The target was the bacterial large ribosomal subunit protein bL17.

Target sequence: MLHRKKGRKFGRKRDQHKALLKSMARSLILHEKIKTTHAKAKELAPYVEKLITRAKKNNLQAHRMIARVLDDKPRKKLVNEITKKYDKRQGGYTRITRLGARKSDSAQMAIIEFV

Starting nanobody (numbered sequentially, without an antibody scheme): QVQLVETGGGSVQAGDSLTLSCAASERLSSNTWLGWYRQVPGKEREPVAALEVGSGSTNYADSVEGRFTISRDNAKNTMYLRMSSLKPEDTAVYYCAAHESSGEYVFDSYWGQGTQVTVSS

The predicted pose of the binder on its target:
């Protein structure tokens, strides 16, 4: 029997990746500066910046979208604190600072922070 | 509070060498990432070179690889950037930084005041 469960294996990695991205977004919002791989930071930046852009709209649709991604504490911080810093700014809400390669797996490390 | 102080900046001719020093006021943990960054007015700071304290692993920007060398003297709590074959494009304010972490999501970053490097053609 030749069939491994291709969808299960692929689907699990995608689900774990989505969960990690949401977790990193939560941590970035709460701490305003986090360390991760450069690849993850580059993926996280547009994700979080989209959340800020939507929070600036401050309408029911935006609040519903953000609530699907963030639990109450980070959502309130995003809407009430972080987004207000960028009232006049259009994009570019994050900065990525490269650190260098991690020894264990040579992954390129970075810091992502709100500007 | 960790303080970082850069020295060794100055004006030089294209092709010359300079060595920048960054002294830390206290010992940094093995989980620390040390780095040199540079900034031209109107642009964001860009990474130049990095060193992980625990592993000794180094990394360089493409524009300086082969010309710049980052190193560390553990006994003196000092990091260095040896810059050779300098070009006018290397003209910038150079900053050292230490990014000390206790976990993936918790860390402190310390920055020096910057030292000017000017390379004339």
């Amino acid at each position: 029997m030749l069939h491994r469960k291709k969808g299960r294996k692929f689907g699990r990695k995608r689900d774990q990746h989505k969960a990690l991205l949401k977790s990193m977004a939560r941590s970035l919002i709460l701490h305003e500066k986090i360390k991760t791989t450069h690849a993850k930071a580059k993926e996280l930046a547009p994700y979080v910046e989209k959340l800020i852009t939507r929070a600036k709209k401050n309408n029911l649709q935006a609040h519903r979208m953000i609530a699907r991604v963030l639990d109450d504490k980070p959502r309130k911080k995003l809407v009430n604190e972080i987004t207000k810093k960028y009232d006049k700014r259009q994009g570019g809400y994050t900065r990525i600072t490269r650190l260098g390669a991690r020894k264990s797996d040579s992954a390129q490390m970075a810091i992502i922070e709100f500007v | 509070q960790v303080q970082l102080v850069e020295t060794g900046g100055g004006s030089v001719q294209a092709g010359d060498s300079l060595t920048l020093s960054c002294a830390a006021s206290e010992r940094l943990s093995s989980n620390t990432w040390l780095g040199w960054y540079r900034q031209v007015p109107g642009k964001e700071r860009e990474p130049v070179a990095a060193l992980e304290v625990g592993s000794g692993s180094t990394n360089y920007a493409d524009s300086v690889e082969g010309r710049f060398t980052i190193s560390r003297d553990n006994a003196k709590n000092t990091m260095y950037l040896r810059m050779s074959s300098l070009k006018p494009e290397d003209t910038a304010v150079y900053y050292c930084a230490a990014h000390e972490s206790s976990g993936e999501y918790v860390f402190d970053s310390y920055w020096g005041q910057g030292t000017q490097v000017t390379v004339s053609s």

Nothing was measured experimentally, so all structures and binding effects here are computational predictions.

## Round 1: S55G

S55G, in the binder's CDR2, left the ranking essentially unchanged. Serine had rested against target K103, whereas glycine only grazed it, which suggested that this contact contributed little. The starting sequence remained the working design.

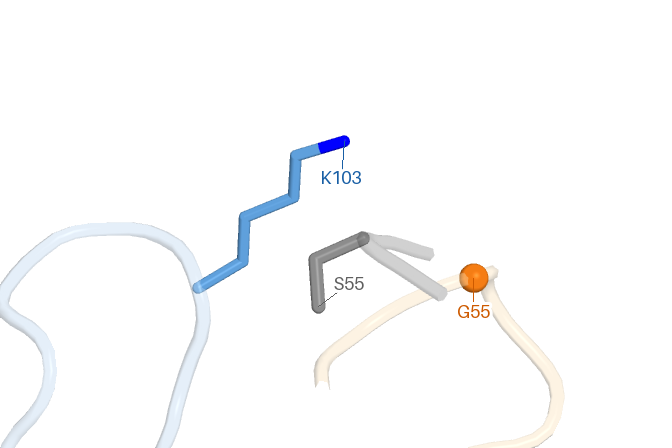
S55G beside target K103, with the old side chain in gray, the new residue in orange and the target in blue. Here and below, any dashes link polar atoms that lie close in one sampled model; the description keeps to bonds found in a majority of the models.

## Round 2: Y105I

Y105I, in CDR3, was favored by the calculation and entered the working design. Tyrosine had lain against target M24 and I34, while isoleucine met H31 on a target helix instead. A compact aliphatic side chain may have suited this spot better than a long aromatic one.

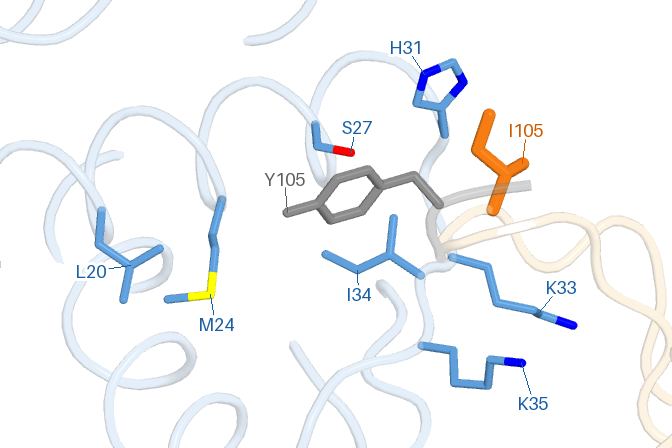
Y105I with target M24, S27, H31, I34 and their neighbors.

## Round 3: V53L, S101T and E104M

V53L in CDR2, together with S101T and E104M in CDR3, ranked higher, and all three were kept. Threonine preserved the serine's hydrogen bond to target K35 and added packing against that lysine. Methionine retained the main-chain hydrogen bond to K35 and also reached target I34. Position 53 made no consistent contact before or after.

Elsewhere, binder W33 gained contact with target M109, and binder V106 lost a backbone hydrogen bond to target K33. Extra nonpolar contact around the K35 hydrogen bonds was a plausible source of the gain, but no single mutation could be credited.

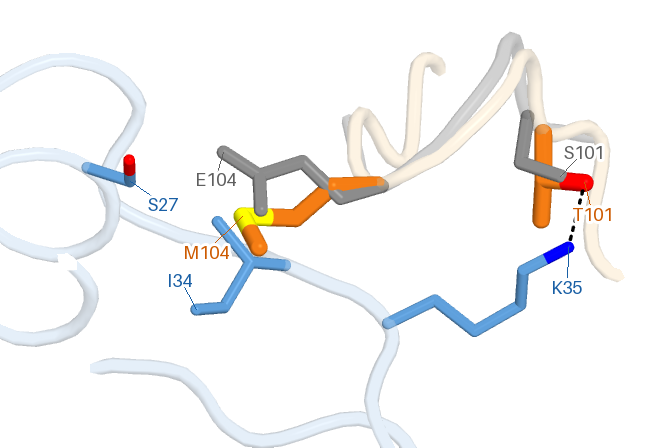
E104M and S101T with target S27, I34 and K35.

## Round 4: W33F

W33F, in CDR1, was predicted to impair binding and was dropped. Tryptophan had covered the target strand from L99 through R102, along with M109. Phenylalanine reached only L99 and K35, and binder T101 lost its hydrogen bond to K35. The backbone bond between binder V106 and target K33 returned, apparently without making up for the rearranged contacts.

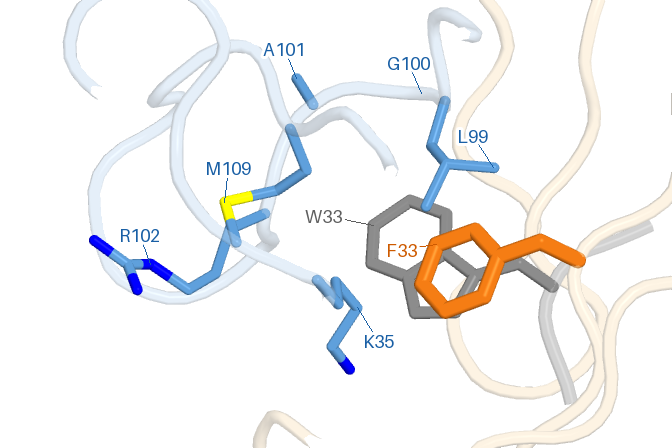
W33F with target K35, L99 through R102, and M109.

## Round 5: E52M and F107R

The pairing of E52M in CDR2 and F107R in CDR3 was computed to be favorable, and both joined the working design. Glutamate had only skimmed target R102 and K103, and methionine found no lasting partner. Binder F107 had touched target K33, I34, K35 and I111 in the starting model, but it had already lost those contacts, and arginine did not restore them. The contacts did not explain this gain.

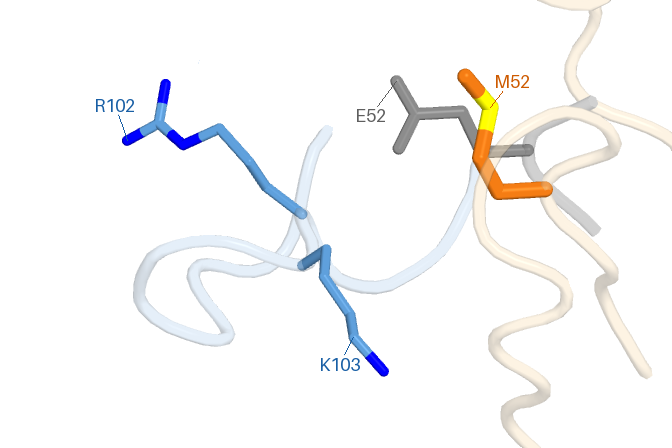
E52M with target R102 and K103.

## Round 6: W33I

W33I ranked lower, so tryptophan stayed. Isoleucine held on to target L99 but exchanged G100, A101 and M109 for K35 and I111, and the nanobody shifted on the target. In the binder framework, Y37 lost its contact with target T97 and its hydrogen bond to the R98 backbone, while P47 slid from R98 to T97. New contacts, including a salt bridge from binder E44 to target R89, seemingly did not compensate.

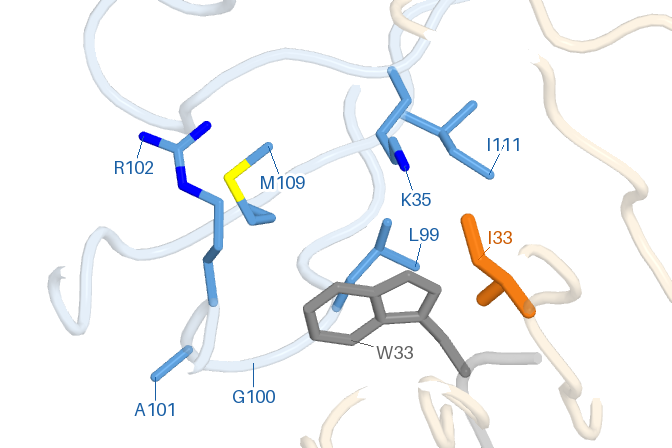
W33I with target K35, L99 through R102, M109 and I111.

## Round 7: I105L and S109E

I105L with S109E, both in CDR3, was strongly disfavored by the calculation and was discarded. Leucine met target H31 as isoleucine had, and glutamate replaced the serine's hydrogen bond to target K33 with a salt bridge. However, the binder moved: its W33 lost target G100 and A101, and its Y37 lost the bond to the R98 backbone. Accommodating the longer glutamate may have displaced the interface, although the leucine could not be ruled out.

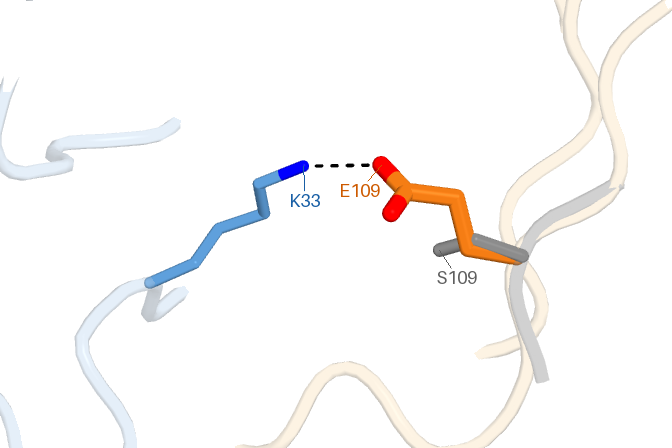
S109E and target K33, with the earlier binder superimposed on the new pose.

## Round 8: S109T

S109T alone was computed to be unfavorable and was not kept. Threonine still hydrogen-bonded to target K33, and binder V106 regained its backbone bond to that residue, so the contacts gave no clear reason for the decline. One possibility was that the added methyl group fitted poorly here.

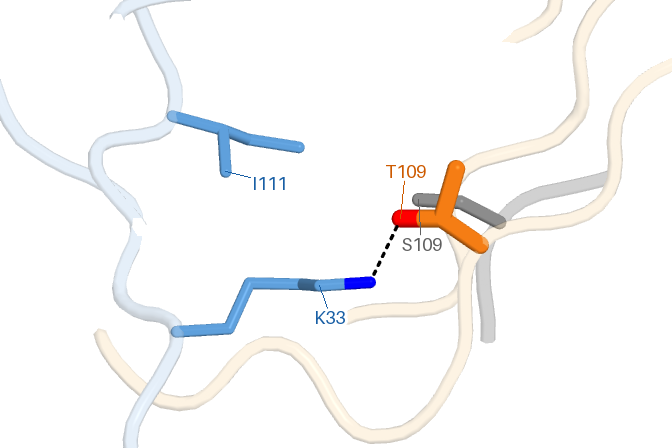
S109T with target K33 and I111.

## Round 9: D108S

D108S, in CDR3, was neutral in the calculation, and aspartate was retained. Neither side chain engaged the target consistently, though binder W33 picked up a contact with target K35. The negative charge at this position appeared to matter little.

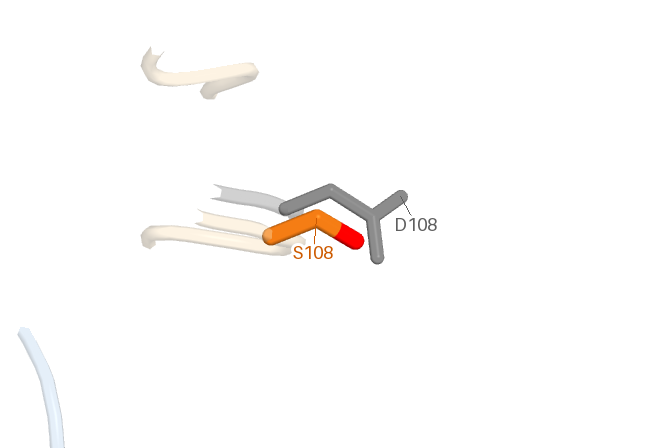
D108S, with no target residue near enough to be drawn.

## Round 10: N59V, V106T and S109L

N59V in CDR2, combined with V106T and S109L in CDR3, ranked much lower and was rejected. In the working design, N59 touched target G100, V106 nestled among target K33, I34, K35 and I111, and S109 hydrogen-bonded to K33. The variant could not be placed reliably on the target, so its contacts were unknown. Putting a hydroxyl into the valine's packing site or removing one at 109 could each have hurt, but neither was separable from N59V.

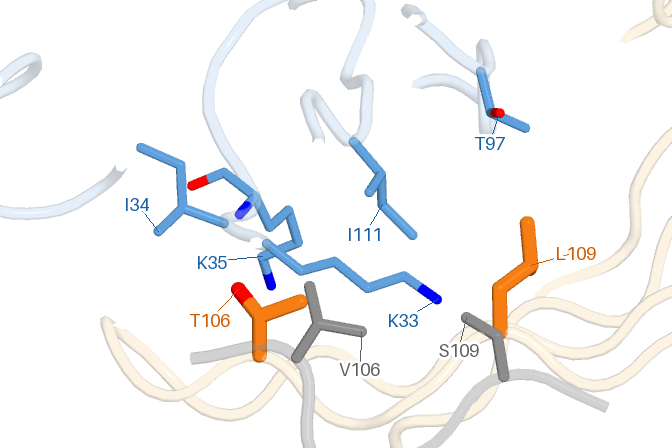
V106T and S109L, overlaid on the earlier design's pose, with target K33, I34, K35, T97 and I111.

## Round 11: S55T, T101L and S109I

Together, S55T, T101L and S109I were predicted to impair binding severely, and none was carried forward. Leucine and isoleucine still lay against target K35 and K33, respectively, but could not supply the hydrogen bonds that the hydroxyls had made. Binder G103 also lost its backbone bond to K35, position 55 left target K103, and binder W33 lost G100 and A101. Stripping polar partners from target K33 and K35 was a likely contributor.

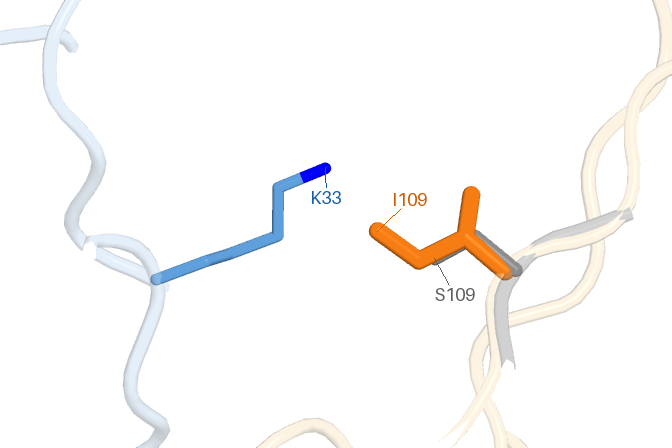
S109I and target K33, with the previous binder overlaid on the new pose.

## Round 12: W33A and S55T

W33A with S55T ranked about level with the working design and was not adopted. Alanine kept only target L99, and threonine lightly brushed A101 and K103. The binder settled differently, with its Y37 hydrogen-bonding to target T97 in place of the R98 backbone and its E44 forming a salt bridge with target R89.

These framework contacts may have offset the missing ring, although the same salt bridge had not rescued W33I. Side-chain size alone therefore could not explain the results at position 33.

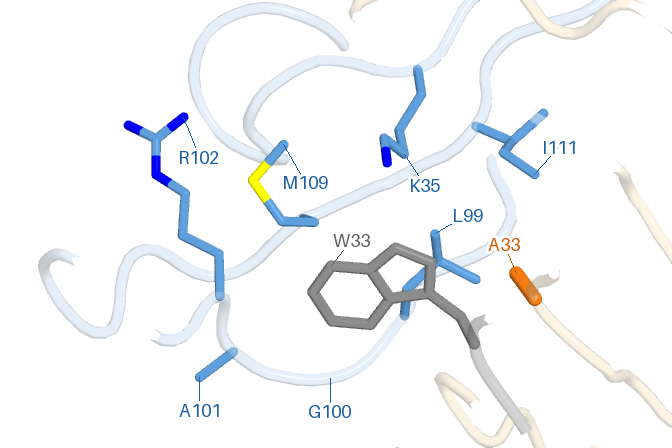
W33A with target K35, L99 through R102, M109 and I111.

## Round 13: N59D

N59D was predicted to improve binding and became part of the working design. Aspartate kept the asparagine's contact with target G100 and added hydrogen bonds to the A101 backbone and to Q108. Because the two side chains are nearly the same shape, the gain probably came from offering a carboxylate, a strong acceptor, to donors on the target.

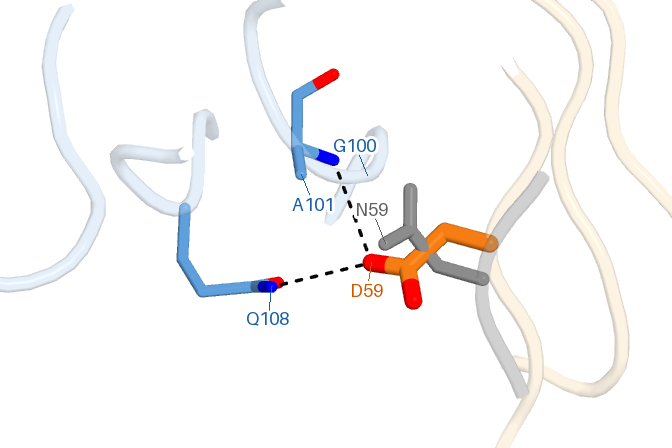
N59D with target G100, A101 and Q108.

## Round 14: A50P

The calculation disfavored A50P, in CDR2, and alanine stayed. Proline pressed against target L99 and G100, which alanine had scarcely reached, but binder W33 and D59 both lost G100, and binder S55 lost K103. Its rigid ring may have gained local contact at the expense of its neighbors.

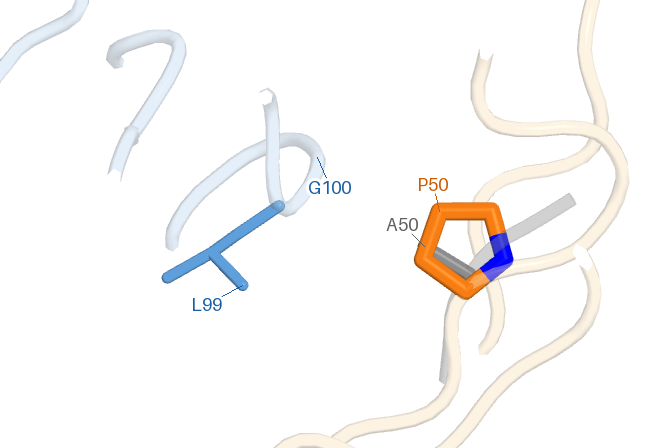
A50P with target L99 and G100.

## Round 15: A50G and G103W

A50G plus G103W, the latter in CDR3, was computed to be highly unfavorable and was set aside. No dependable bound arrangement emerged. Beforehand, A50 had made only marginal contact, while the G103 backbone had hydrogen-bonded to target K35. A bulky residue might have disrupted a loop shape that glycine allowed, though added flexibility at position 50 could also have contributed.

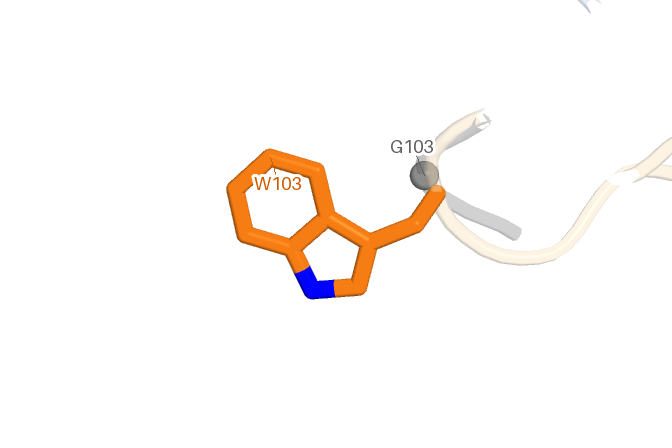
G103W, with no target residue close enough to appear.

## Round 16: V106Y

V106Y ranked far lower, leaving valine in place. Tyrosine still touched target K33, I34 and I111 but lost K35, and binder S109 no longer hydrogen-bonded to K33. Binder D59 did gain contact with target A101. The ring was probably too large for the valine's site and disturbed the adjoining part of CDR3.

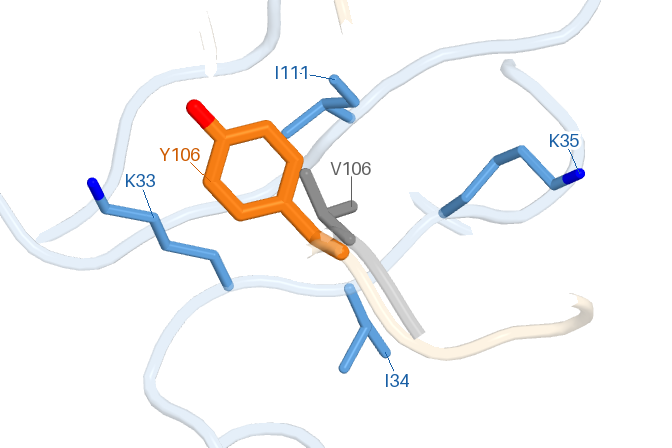
V106Y with target K33, I34, K35 and I111.

## Round 17: T101G and S109V

The calculation heavily disfavored T101G with S109V, and neither was retained. The pair removed the hydroxyls that had bonded to target K35 and K33, and the resulting complex was too uncertain to interpret. The outcome was consistent with a need for those polar groups, without showing which loss mattered more.

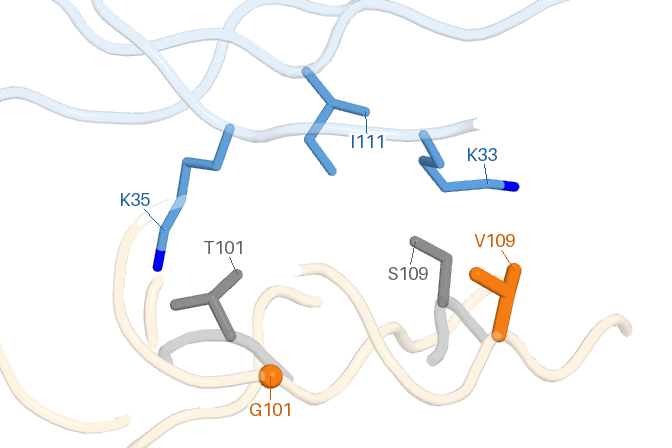
S109V and T101G with target K33, K35 and I111.

## Round 18: I105V

I105V made no appreciable difference to predicted binding, so isoleucine remained. Valine maintained the contact with target H31, while binder W33 gained K35 and binder V106 recovered its backbone bond to K33. A slightly smaller branched side chain seemed sufficient here.

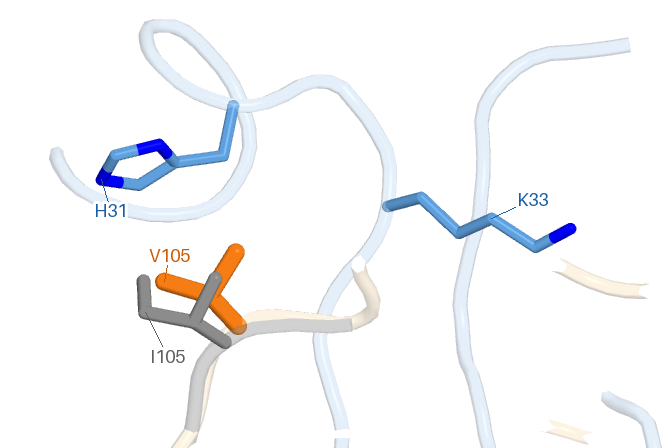
I105V with target H31 and K33.

## Round 19: V106I

V106I ranked lower and was not taken up. Isoleucine touched the same target residues as valine: K33, I34, K35 and I111. Nearby, however, binder T101 lost both its packing and its hydrogen bond with K35, and binder M104 moved from target I34 to S27. Even one extra carbon appeared enough to push neighboring loop residues out of place.

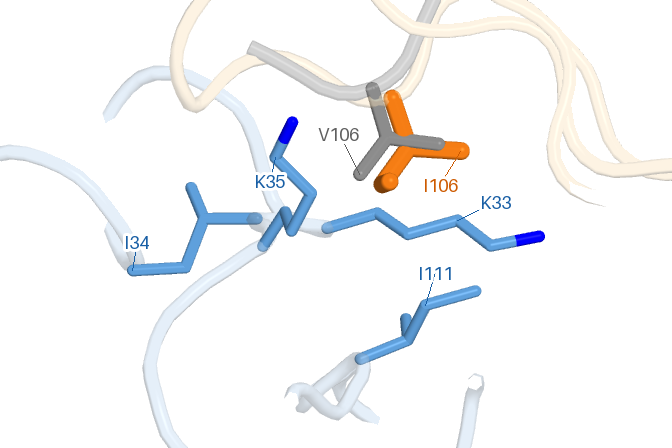
V106I with target K33, I34, K35 and I111.

## The final design

The best design was the one from round 13, carrying E52M, V53L, N59D, S101T, E104M, Y105I and F107R. It ranked far higher than the starting nanobody, and its interface was predicted with moderate confidence.

Final sequence: QVQLVETGGGSVQAGDSLTLSCAASERLSSNTWLGWYRQVPGKEREPVAALMLGSGSTDYADSVEGRFTISRDNAKNTMYLRMSSLKPEDTAVYYCAAHETSGMIVRDSYWGQGTQVTVSS

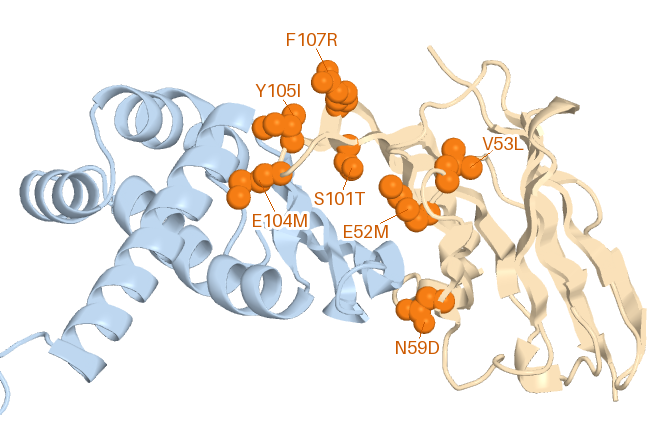
The final complex, with the target in pale blue, the binder in pale orange and the mutated side chains as orange spheres.

## What the predictions favored

Around target K33 to K35 and I111, the predictions favored a closely fitted CDR3. That meant valine at binder position 106, with small hydroxyl residues facing the lysines: T101 for K35 and S109 for K33. The backbones of binder G103 and M104 also bonded to K35, the methionine covered target I34, and either isoleucine or valine at 105 served against target H31.

Along the target strand from T97 to R102, the preferred binder residues were tryptophan at 33 for broad coverage and aspartate at 59 for hydrogen bonds to A101 and nearby Q108. Tryptophan outranked phenylalanine and isoleucine, although alanine alongside S55T was tolerated in a shifted pose. Binder Y37, P47, H99 and W111 also lined this strand but were never varied.

The calculations argued against enlarging binder V106, placing proline at 50 or replacing S109, and, less directly, against combinations that removed the T101 hydroxyl or added bulk at 103. A new contact, even a salt bridge, was no assurance of better predicted binding when existing ones were lost along the way.